Target, a YbhB/YbcL family Raf kinase inhibitor-like protein from Pseudomonadota: MTPQVFADSPPVKKVYDTIVLHSASLSQNATIDNKQVYKGFGCEGENLSPQISWEGIPAEAKSLALTYYDPDAPSGSGWWHWTVFNIPTSVAEIPEGVSGTDAMPKGAIEGRTDFGESKFGGSCPPVGDKPHRYFLTLHALDVEKLDLDAHAPGAMVGYFINAHSLGQAQIMAVYGR

Starting antibody Fv: VH: QVQLVQSGAEVKKPGSSVKVSCKASGGIDRYFSISWVRQAPGQGLEWMGWIIIGYSFKNYAQKFQGRVIITADESSNTAYMELNSLKSEDTAVYYCAKLVDYYSIFEDDLDDDDIDIWGQGTMVTVSS VL: DIVLTQTPLSLPVSLGDQASISCRSSQSVVAYYGMSTFHWYLQKPGQSPKLLIYKISNRASGVPDRFSGSGSGTDFTLKISRVEAEDLGVYFCSQVTHPNIATFGAGTKLELK

Predicted structure:
């Protein structure tokens, strides 16, 4: 009996399709490198946050948010590997490996991942599963700030992001072990 | 020292609804969470759902999806559980509780005075 | 999804006896990233459940040394080294899984012979 988790976000009110997302760390449909694999729980990756850069942010955007999400996790609400919100629209890149450091964009907040820490947690799907899909998504938001802090759970951050999203772009990568 | 105080016992007819309140006192933060757990006479404990009061972020057990509505009022630090279309088998004591949460596995320094807190329970009797 | 199976369902004892209660989970507490925690509760007649042991082996505040919890994976045990009258009641195991879904065992009634 699976409890229904309120992990799904409300429908997006308006969608701009102008955003282009790039990553030196993750490639569409590609297998995730050991750099972005978790360190812990039987995984021996480097646990480095991916490089991400973007362009085409709508002029109406007041802030940006980034999520890294595994919908294939058997938890009933997926697994939120990274959330970053309140990113200023003047920012166009997050370098590789800066999660949890002072090199994160000023004003940005990292939410609490389903690993329990407020920083990037890499891929670590159960041994023997089909490769899981990992979605790196950048959202443009219609508010300057979400009223959340670093303790906010990933599903909750995702809910509020979608309530305010003007548009998004994604890269999907896979990992199995 | 957080306390959870529930509304009083209720007697209801089949087909009606009940709404039980649970007021948290003693200084809670916006991420304070409440689970609803019921216990039919002589039976075990059954989790119904959960809410973070400050954000009204919630989930429901599948068994109760469609019949239970869990809400909160942050200004009064009160959570509510409404159960619709009552049947005699819904006769139970309904508890609100702050349970030891999943994230506790990642925390080194737990103060167990506040990690698990139960209300006094609300008896709901459904009879014709 | 998760089923917790307690054994025995009834445990008659004499005061001073050692008691042992088992709980088996259908899903390991470490099956996926260590997403779950495991706890024991005691419920006395007419009272709310009270936390006894949290995170497998940690005694809650005010719980005497005679209570101990152990286990890993799917198999967990609560032991009482010397049963006292105030220990009588119903014991429940509980597993909390991500994101905060609680499951309870059916209970073990600890009662006098």
């Amino acid at each position: 009996m699976t409890p229904q988790v309120f992990a799904d976000s409300p429908p997006v009110k308006k969608v701009y399709d102008t955003i282009v997302l790039h990553s030196a760390s993750l490639s569409q449909n590609a297998t995730i490198d050991n750099k972005q694999v978790y360190k812990g729980f039987g995984c021996e990756g480097e646990n480095l946050s991916p490089q991400i850069s973007w362009e085409g942010i709508p002029a109406e955007a007041k802030s940006l948010a980034l999520t890294y999400y595994d919908p294939d996790a058997p938890s009933g609400s997926g697994w939120w590997h990274w959330t970053v919100f309140n990113i200023p629209t003047s920012v166009a890149e997050i370098p590789e490996g800066v999660s949890g450091t002072d090199a994160m964009p000023k004003g940005a907040i990292e939410g609490r991942t389903d690993f329990g820490e407020s920083k990037f947690g890499g891929s670590c799907p159960p041994v023997g599963d089909k490769p899981h899909r990992y979605f790196l998504t950048l959202h443009a938001l219609d508010v300057e700030k979400l009223d959340l802090d670093a303790h906010a759970p990933g599903a909750m951050v995702g809910y509020f992001i979608n309530a305010h999203s003007l548009g998004q772009a994604q890269i999907m990568a896979v990992y199995g072990r | 020292q957080v306390q959870l105080v529930q509304s009083g016992a209720e007697v209801k007819k089949p087909g009606s609804s009940v709404k039980v309140s649970c007021k948290a006192s003693g200084g809670i933060d916006r991420y304070f969470s409440i689970s609803w757990v019921r216990q039919a006479p002589g039976q075990g404990l059954e989790w119904m759902g959960w809410i973070i009061i400050g954000y009204s972020f919630k989930n429901y057990a599948q068994k109760f999806q469609g019949r239970v509505i869990i809400t909160a009022d942050e200004s009064s630090n009160t959570a509510y559980m409404e159960l619709n279309s009552l049947k005699s088998e819904d006769t139970a004591v309904y508890y609100c509780a702050k349970l030891v949460d999943y994230y506790s596995i990642f925390e080194d320094d737990l103060d167990d005075d506040d990690i698990d807190i139960w209300g006094q329970g609300t008896m709901v009797t459904v009879s014709s | 999804d998760i089923v917790l199976t307690q054994t025995p369902l009834s445990l008659p004892v004499s005061l001073g006896d050692q008691a042992s209660i088992s709980c088996r989970s259908s899903q390991s507490v470490v099956a996926y990233y260590g997403m779950s925690t495991f706890h024991w509760y005691l419920q006395k007649p007419g009272q709310s459940p009270k936390l006894l042991i949290y995170k497998i082996s940690n005694r809650a505040s005010g719980v005497p040394d005679r209570f101990s919890g152990s286990g890993s994976g799917t198999d967990f045990t609560l032991k009482i080294s010397r049963v006292e009258a105030e220990d009588l009641g119903v014991y429940f195991c509980s597993q909390v899984t991500h994101p905060n879904i609680a499951t309870f065992g059916a209970g073990t009634k600890l009662e006098l012979k």

The site consists largely of loops, around target residues 73–79, 112–116, 124–126 and 147–153, together with a helical face bearing A155, M156, Y159 and F160. In the starting model, CDR-H1 and CDR-H2 cover the helix and the neighboring acidic residues D147 and D149, CDR-H3 lies along R112–G116, and the light chain meets P74, W79, D114, F115 and C124–P126.

Binder residues carry the prefix H: or L: for the heavy or light chain, and unprefixed residues belong to the target. Numbering is sequential along each chain and follows no antibody scheme. Each design makes one replacement in the baseline, the best sequence up to that point, and is compared with it. All structures and binding outcomes are computational estimates, and none has been measured.

Design 1, L:Y32R in CDR-L1, has a negative predicted effect and is not retained. The tyrosine rests against P74, P125 and P126, whereas arginine keeps only P126. Elsewhere, H:Y103 and H:F106 gain contact with D114, and the salt bridge from H:E107 to R112 is lost. Proline rings pack well against aromatic faces, so reduced packing may contribute in this background, although the changes in CDR-H3 could matter as well.

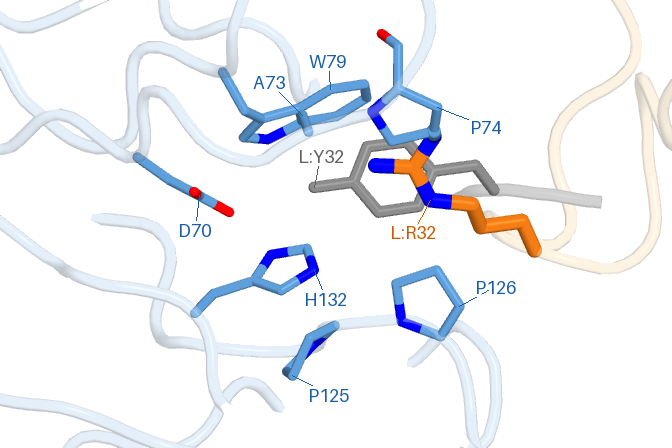
L:Y32R near P74, W79, P125 and P126, with the old side chain in gray, the new one in orange and target residues in blue. The close-ups each come from a single predicted structure, whose polar contacts are dashed; only those that persist from model to model count as bonds in the text.

In design 2, H:Y103A in CDR-H3, predicted binding is weaker. The tyrosine lies against R112 and G116, while alanine only grazes G116. Neighboring interactions also disappear: the hydrogen bond from H:Y102 to the D114 backbone, the packing of H:F106 on G116 and the H:E107 salt bridge. The large ring thus seems both to cover the target loop and to support the rest of CDR-H3. The baseline is unchanged.

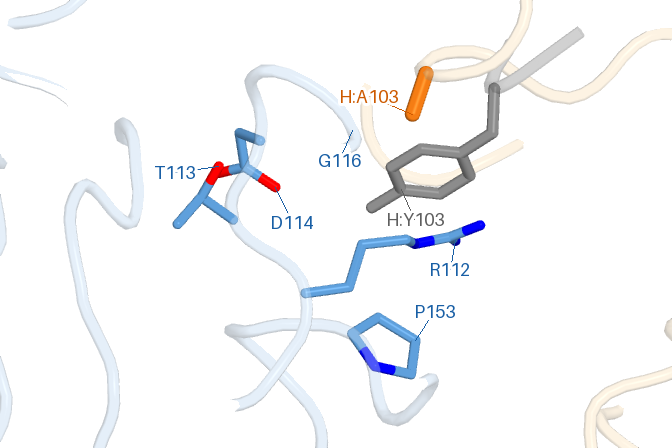
H:Y103A beside R112, D114 and G116.

Design 3, H:F57W in CDR-H2, is predicted to be strongly deleterious and is discarded. Phenylalanine sits on the helical face formed by A155, M156 and Y159. With tryptophan, the complex cannot be modelled reliably, so no new contacts can be assigned. The larger indole may not fit against the helix, but this remains a conjecture.

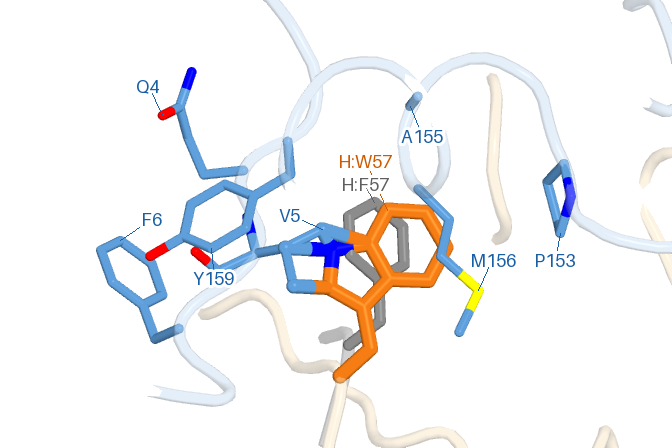
H:F57W with A155, M156 and Y159.

Design 4, L:P99Q in CDR-L3, is computed to be favorable and becomes the baseline. Proline makes only marginal contact with S77, whereas glutamine packs against it and forms a hydrogen bond. The adjacent L:H98 exchanges its hydrogen bond to D114 for one to the G78 backbone, while the H:E107 salt bridge and the contact of L:Y32 with P125 are lost. A longer side chain with an amide plausibly suits this serine- and glycine-rich loop, whose polar groups are accessible. Removing proline may also let CDR-L3 settle differently.

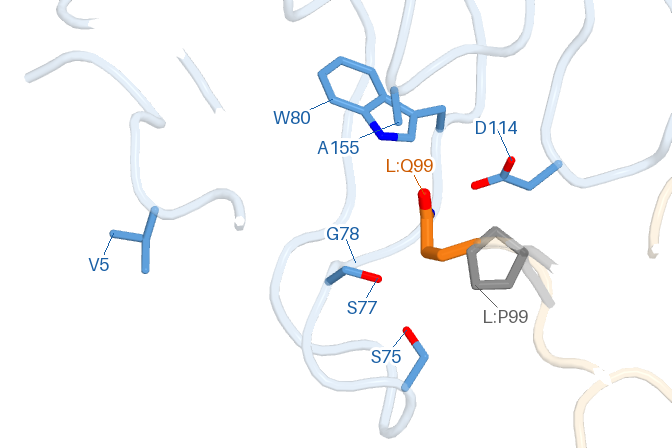
L:P99Q next to S75, S77 and G78.

For design 5, L:H98L in CDR-L3, predicted binding is much weaker, and histidine is kept. In the baseline, L:H98 hydrogen-bonds to S75 and the G78 backbone and packs against W79 and D114. Leucine preserves only the D114 contact, and new packing of H:I52 on M156 does not compensate. The position appears to need a flat ring with polar atoms, since an aliphatic side chain of similar size cannot form these hydrogen bonds.

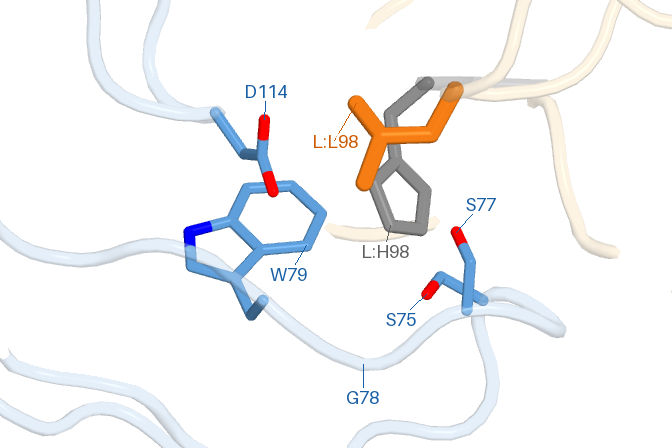
L:H98L among S75, G78, W79 and D114.

The predicted effect of design 6, H:Y31Q in CDR-H1, is negative. Tyrosine hydrogen-bonds to both the side chain and the backbone of D149 and packs against D149, H151, A152 and M156. Glutamine stays near these residues but touches them only lightly and makes no hydrogen bond, although H:I52 again reaches M156. Polarity alone apparently cannot substitute for the reach and broad surface of tyrosine, which remains in place.

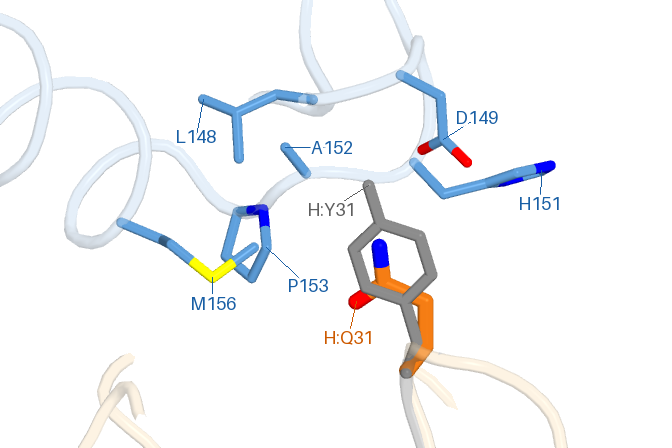
H:Y31Q facing D149, H151, A152 and M156.

Design 7, H:N59P in CDR-H2, is computed to be highly unfavorable and is dropped. The asparagine has no persistent contact with the target, and proline merely brushes F6. The binder nevertheless shifts on the target: H:R30 gains interactions with D147 and D149, H:I52 meets M156, and L:Y32 leaves A73. These contacts do not account for so large a penalty. Proline restricts the backbone and removes its amide hydrogen, so it may distort the segment that presents H:Y55 and H:F57.

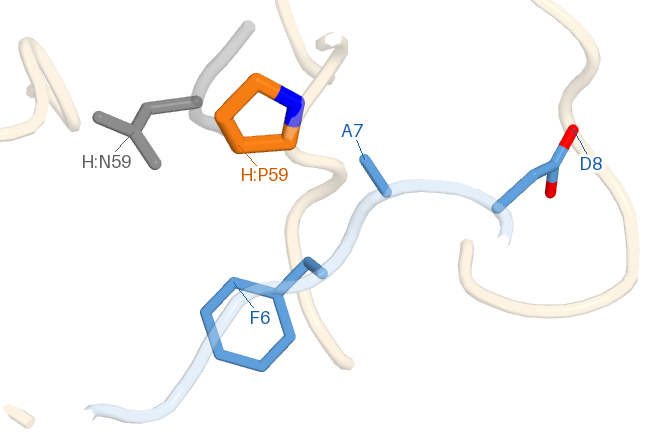
H:N59P near F6, A7 and D8.

Design 8, H:Y31F, is predicted to be deleterious and is not carried forward. Phenylalanine preserves the packing on D149, H151, A152 and M156 and adds P153, but the hydrogen bonds to D149 are gone. In the light chain, L:M35 loses W79 and L:H98 loses its bond to S75. Taken with design 6, this suggests that the position needs the ring and the hydroxyl together.

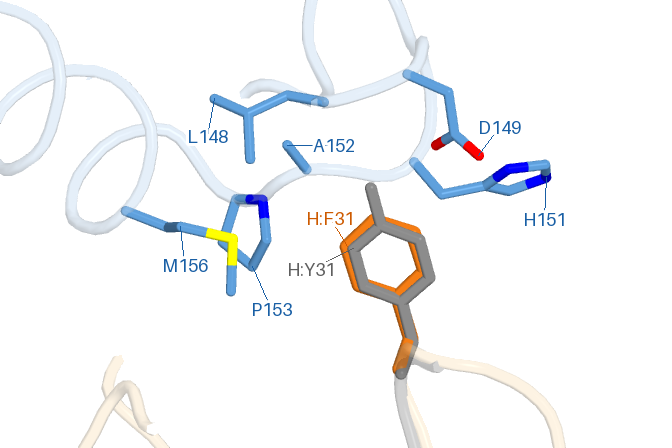
H:Y31F with D149, H151, A152, P153 and M156.

With design 9, H:G54R in CDR-H2, predicted binding is stronger. Glycine makes no lasting contact, whereas arginine forms a salt bridge with D147. H:R30 additionally packs against D149 and pairs with its charge, while L:H98 loses the hydrogen bond to S75. The gain probably reflects better charge complementarity along this acidic edge of the site. The replacement joins L:P99Q in the baseline.

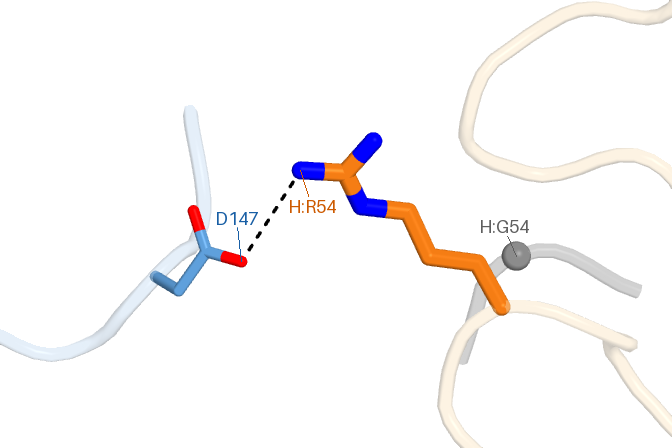
H:G54R and target D147.

Design 10, L:Y32F, is predicted to be neutral, and the baseline stands. Here the tyrosine packs against A73, P74, W79 and P126, and phenylalanine retains all of these except A73. Unlike H:Y31, this tyrosine makes no hydrogen bond to the target, which may be why its hydroxyl is dispensable.

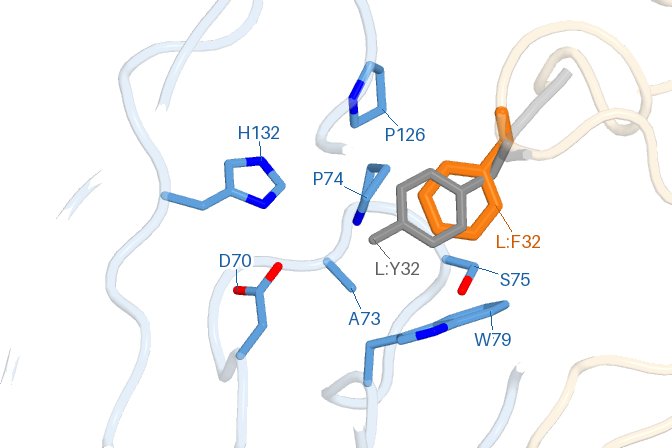
L:Y32F beside A73, P74, W79 and P126.

Design 11, H:Y103T, has a negative predicted effect and is set aside. The tyrosine now spans R112, G116 and P153, but threonine only skims R112. As with alanine, a short side chain seems unable to bridge the distance to the target, and a hydroxyl close to the backbone is no substitute for the ring.

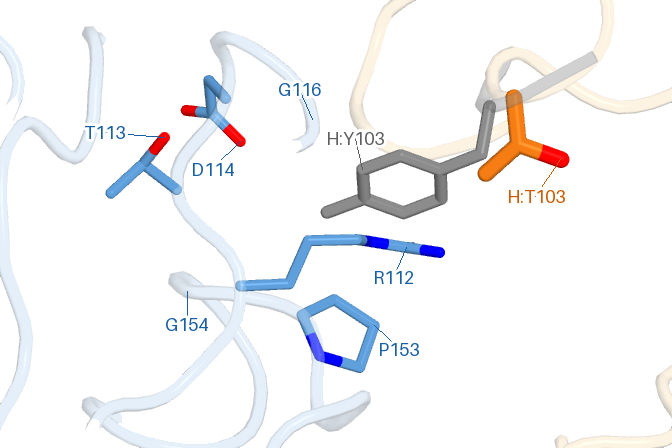
H:Y103T near R112, G116 and P153.

Design 12, H:S33L in CDR-H1, is predicted to be beneficial and enters the baseline. Neither serine nor leucine makes sustained contact with the target. The only changes at the interface are losses, namely the salt bridge from H:R30 to D147 and the packing of H:Y103 on P153, so the contacts do not explain the gain. Leucine might improve packing within the antibody and steady the heavy-chain loops.

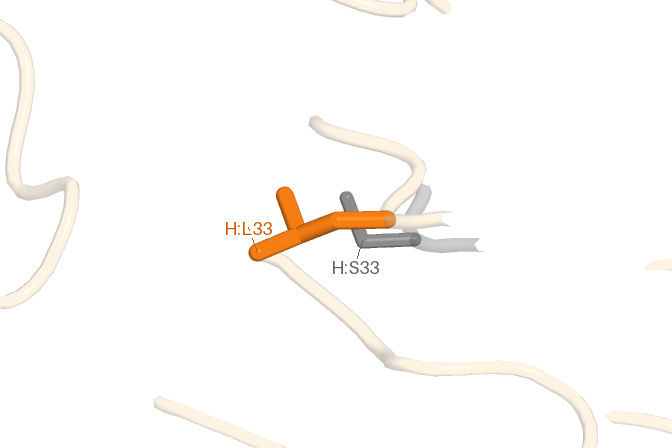
H:S33L, with no target residue close enough to be drawn.

In design 13, H:Y55I in CDR-H2, predicted binding is weaker, so tyrosine stays. It hydrogen-bonds to the D147 backbone and packs against D147, L148, M156 and F160, while isoleucine keeps only M156 and F160. H:R54 also loses its salt bridge, and H:R30 engages D147 while giving up its packing on D149. Isoleucine suits the hydrophobic part of this patch but presumably lacks the length and polar tip needed to connect it to the acidic loop.

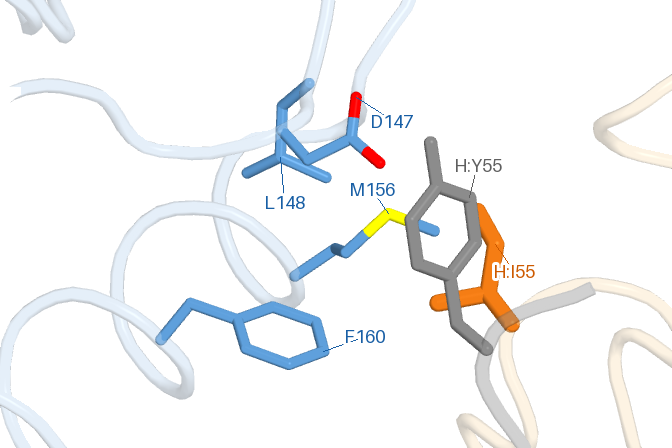
H:Y55I against D147, L148, M156 and F160.

Design 14 repeats L:Y32R in the current baseline, where it is predicted to be neutral and is not adopted. Arginine loses the contacts of tyrosine with A73 and W79 but holds P74 and P126. Keeping P74, which it loses in design 1, may help explain the difference. The cost of a replacement can therefore depend on the surrounding sequence, and an aromatic ring is not strictly required here.

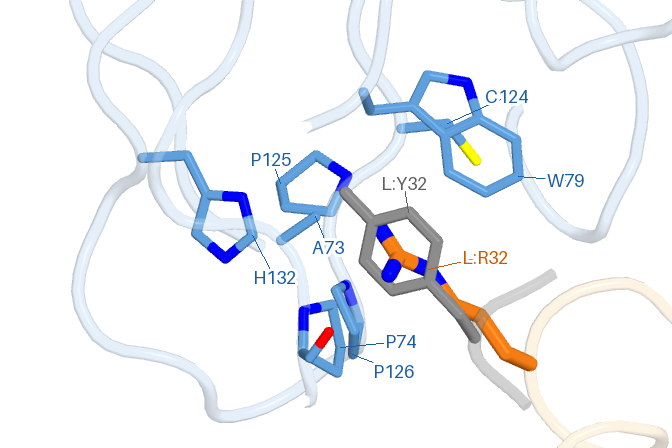
L:Y32R with A73, P74, W79 and P126.

Design 15, the reversion L:Q99P, is computed to be unfavorable. The hydrogen bond from glutamine to the S77 backbone disappears, and proline is again only in glancing contact with that residue. CDR-L1 also rearranges, with L:Y32 leaving A73, P74 and W79 as L:Y33 picks up A73, P74 and P125. The result agrees with design 4 and supports the value of glutamine in both backgrounds, so it is retained.

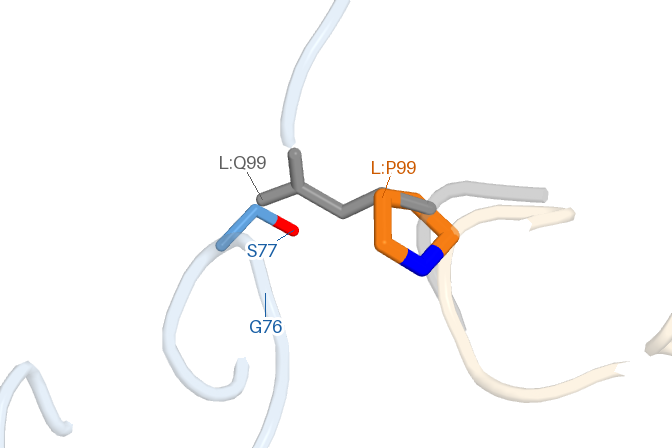
L:Q99P next to G76 and S77.

Design 16 revisits L:Y32F, now alongside H:S33L, and predicted binding is essentially unchanged. The ring leaves A73, P74 and P126, keeps W79 and meets F41 and F115, while H:Y103 regains P153. An equivalent outcome from such different contacts suggests that this part of CDR-L1 has more than one acceptable placement. The baseline keeps tyrosine.

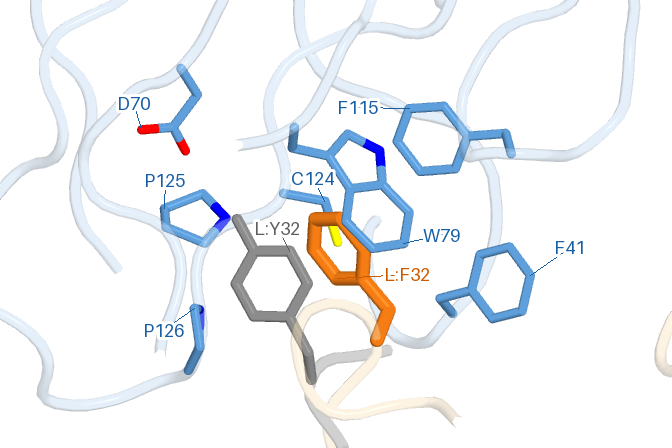
L:Y32F among F41, W79, F115 and P126.

The best design overall is design 12, which combines H:S33L/H:G54R/L:P99Q. Its predicted binding is much stronger than that of the starting Fv, and its interface is modelled with confidence.

Its sequence is: VH: QVQLVQSGAEVKKPGSSVKVSCKASGGIDRYFLISWVRQAPGQGLEWMGWIIIRYSFKNYAQKFQGRVIITADESSNTAYMELNSLKSEDTAVYYCAKLVDYYSIFEDDLDDDDIDIWGQGTMVTVSS VL: DIVLTQTPLSLPVSLGDQASISCRSSQSVVAYYGMSTFHWYLQKPGQSPKLLIYKISNRASGVPDRFSGSGSGTDFTLKISRVEAEDLGVYFCSQVTHQNIATFGAGTKLELK

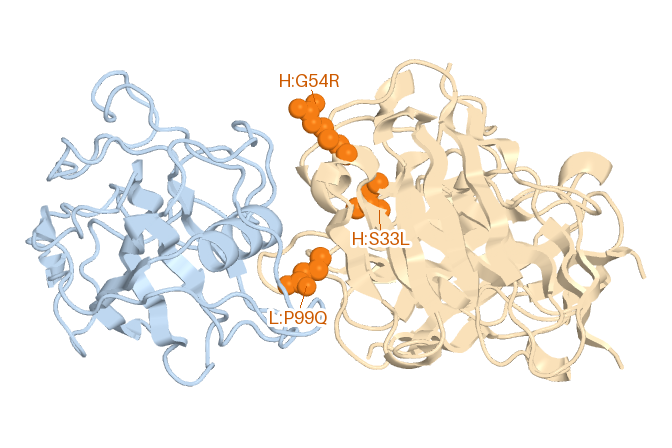
The whole final complex, with the target in pale blue, the binder in pale orange and the side chains that differ from the start as orange spheres.

For this target, the predictions favor aromatic packing combined with well-placed polar groups. At the acidic edge, they favor arginine at H:54, which pairs with D147 while H:R30 pairs with D149. Tyrosine is preferred at H:31 and H:55, where it joins hydrogen bonding to that loop with packing on M156 and its neighbors. The helical face suits phenylalanine at H:57, and the R112–G116 loop suits a large ring at H:103, flanked by H:Y102 and H:F106. The S75–W79 loop favors side chains capable of hydrogen bonding, with histidine at L:98 and glutamine at L:99. Leucine is favored at H:33, apparently for an indirect reason.

L:Y33 and L:M35 also pack around F41 and W79, but their preferences are untested. L:32 is comparatively permissive, accepting phenylalanine and, in the improved background, arginine. The predictions argue most strongly against tryptophan at H:57, proline at H:59 and leucine at L:98. They also disfavor short side chains at H:103, proline at L:99, and replacements at H:31 or H:55 that give up the hydrogen bonds to the acidic loop.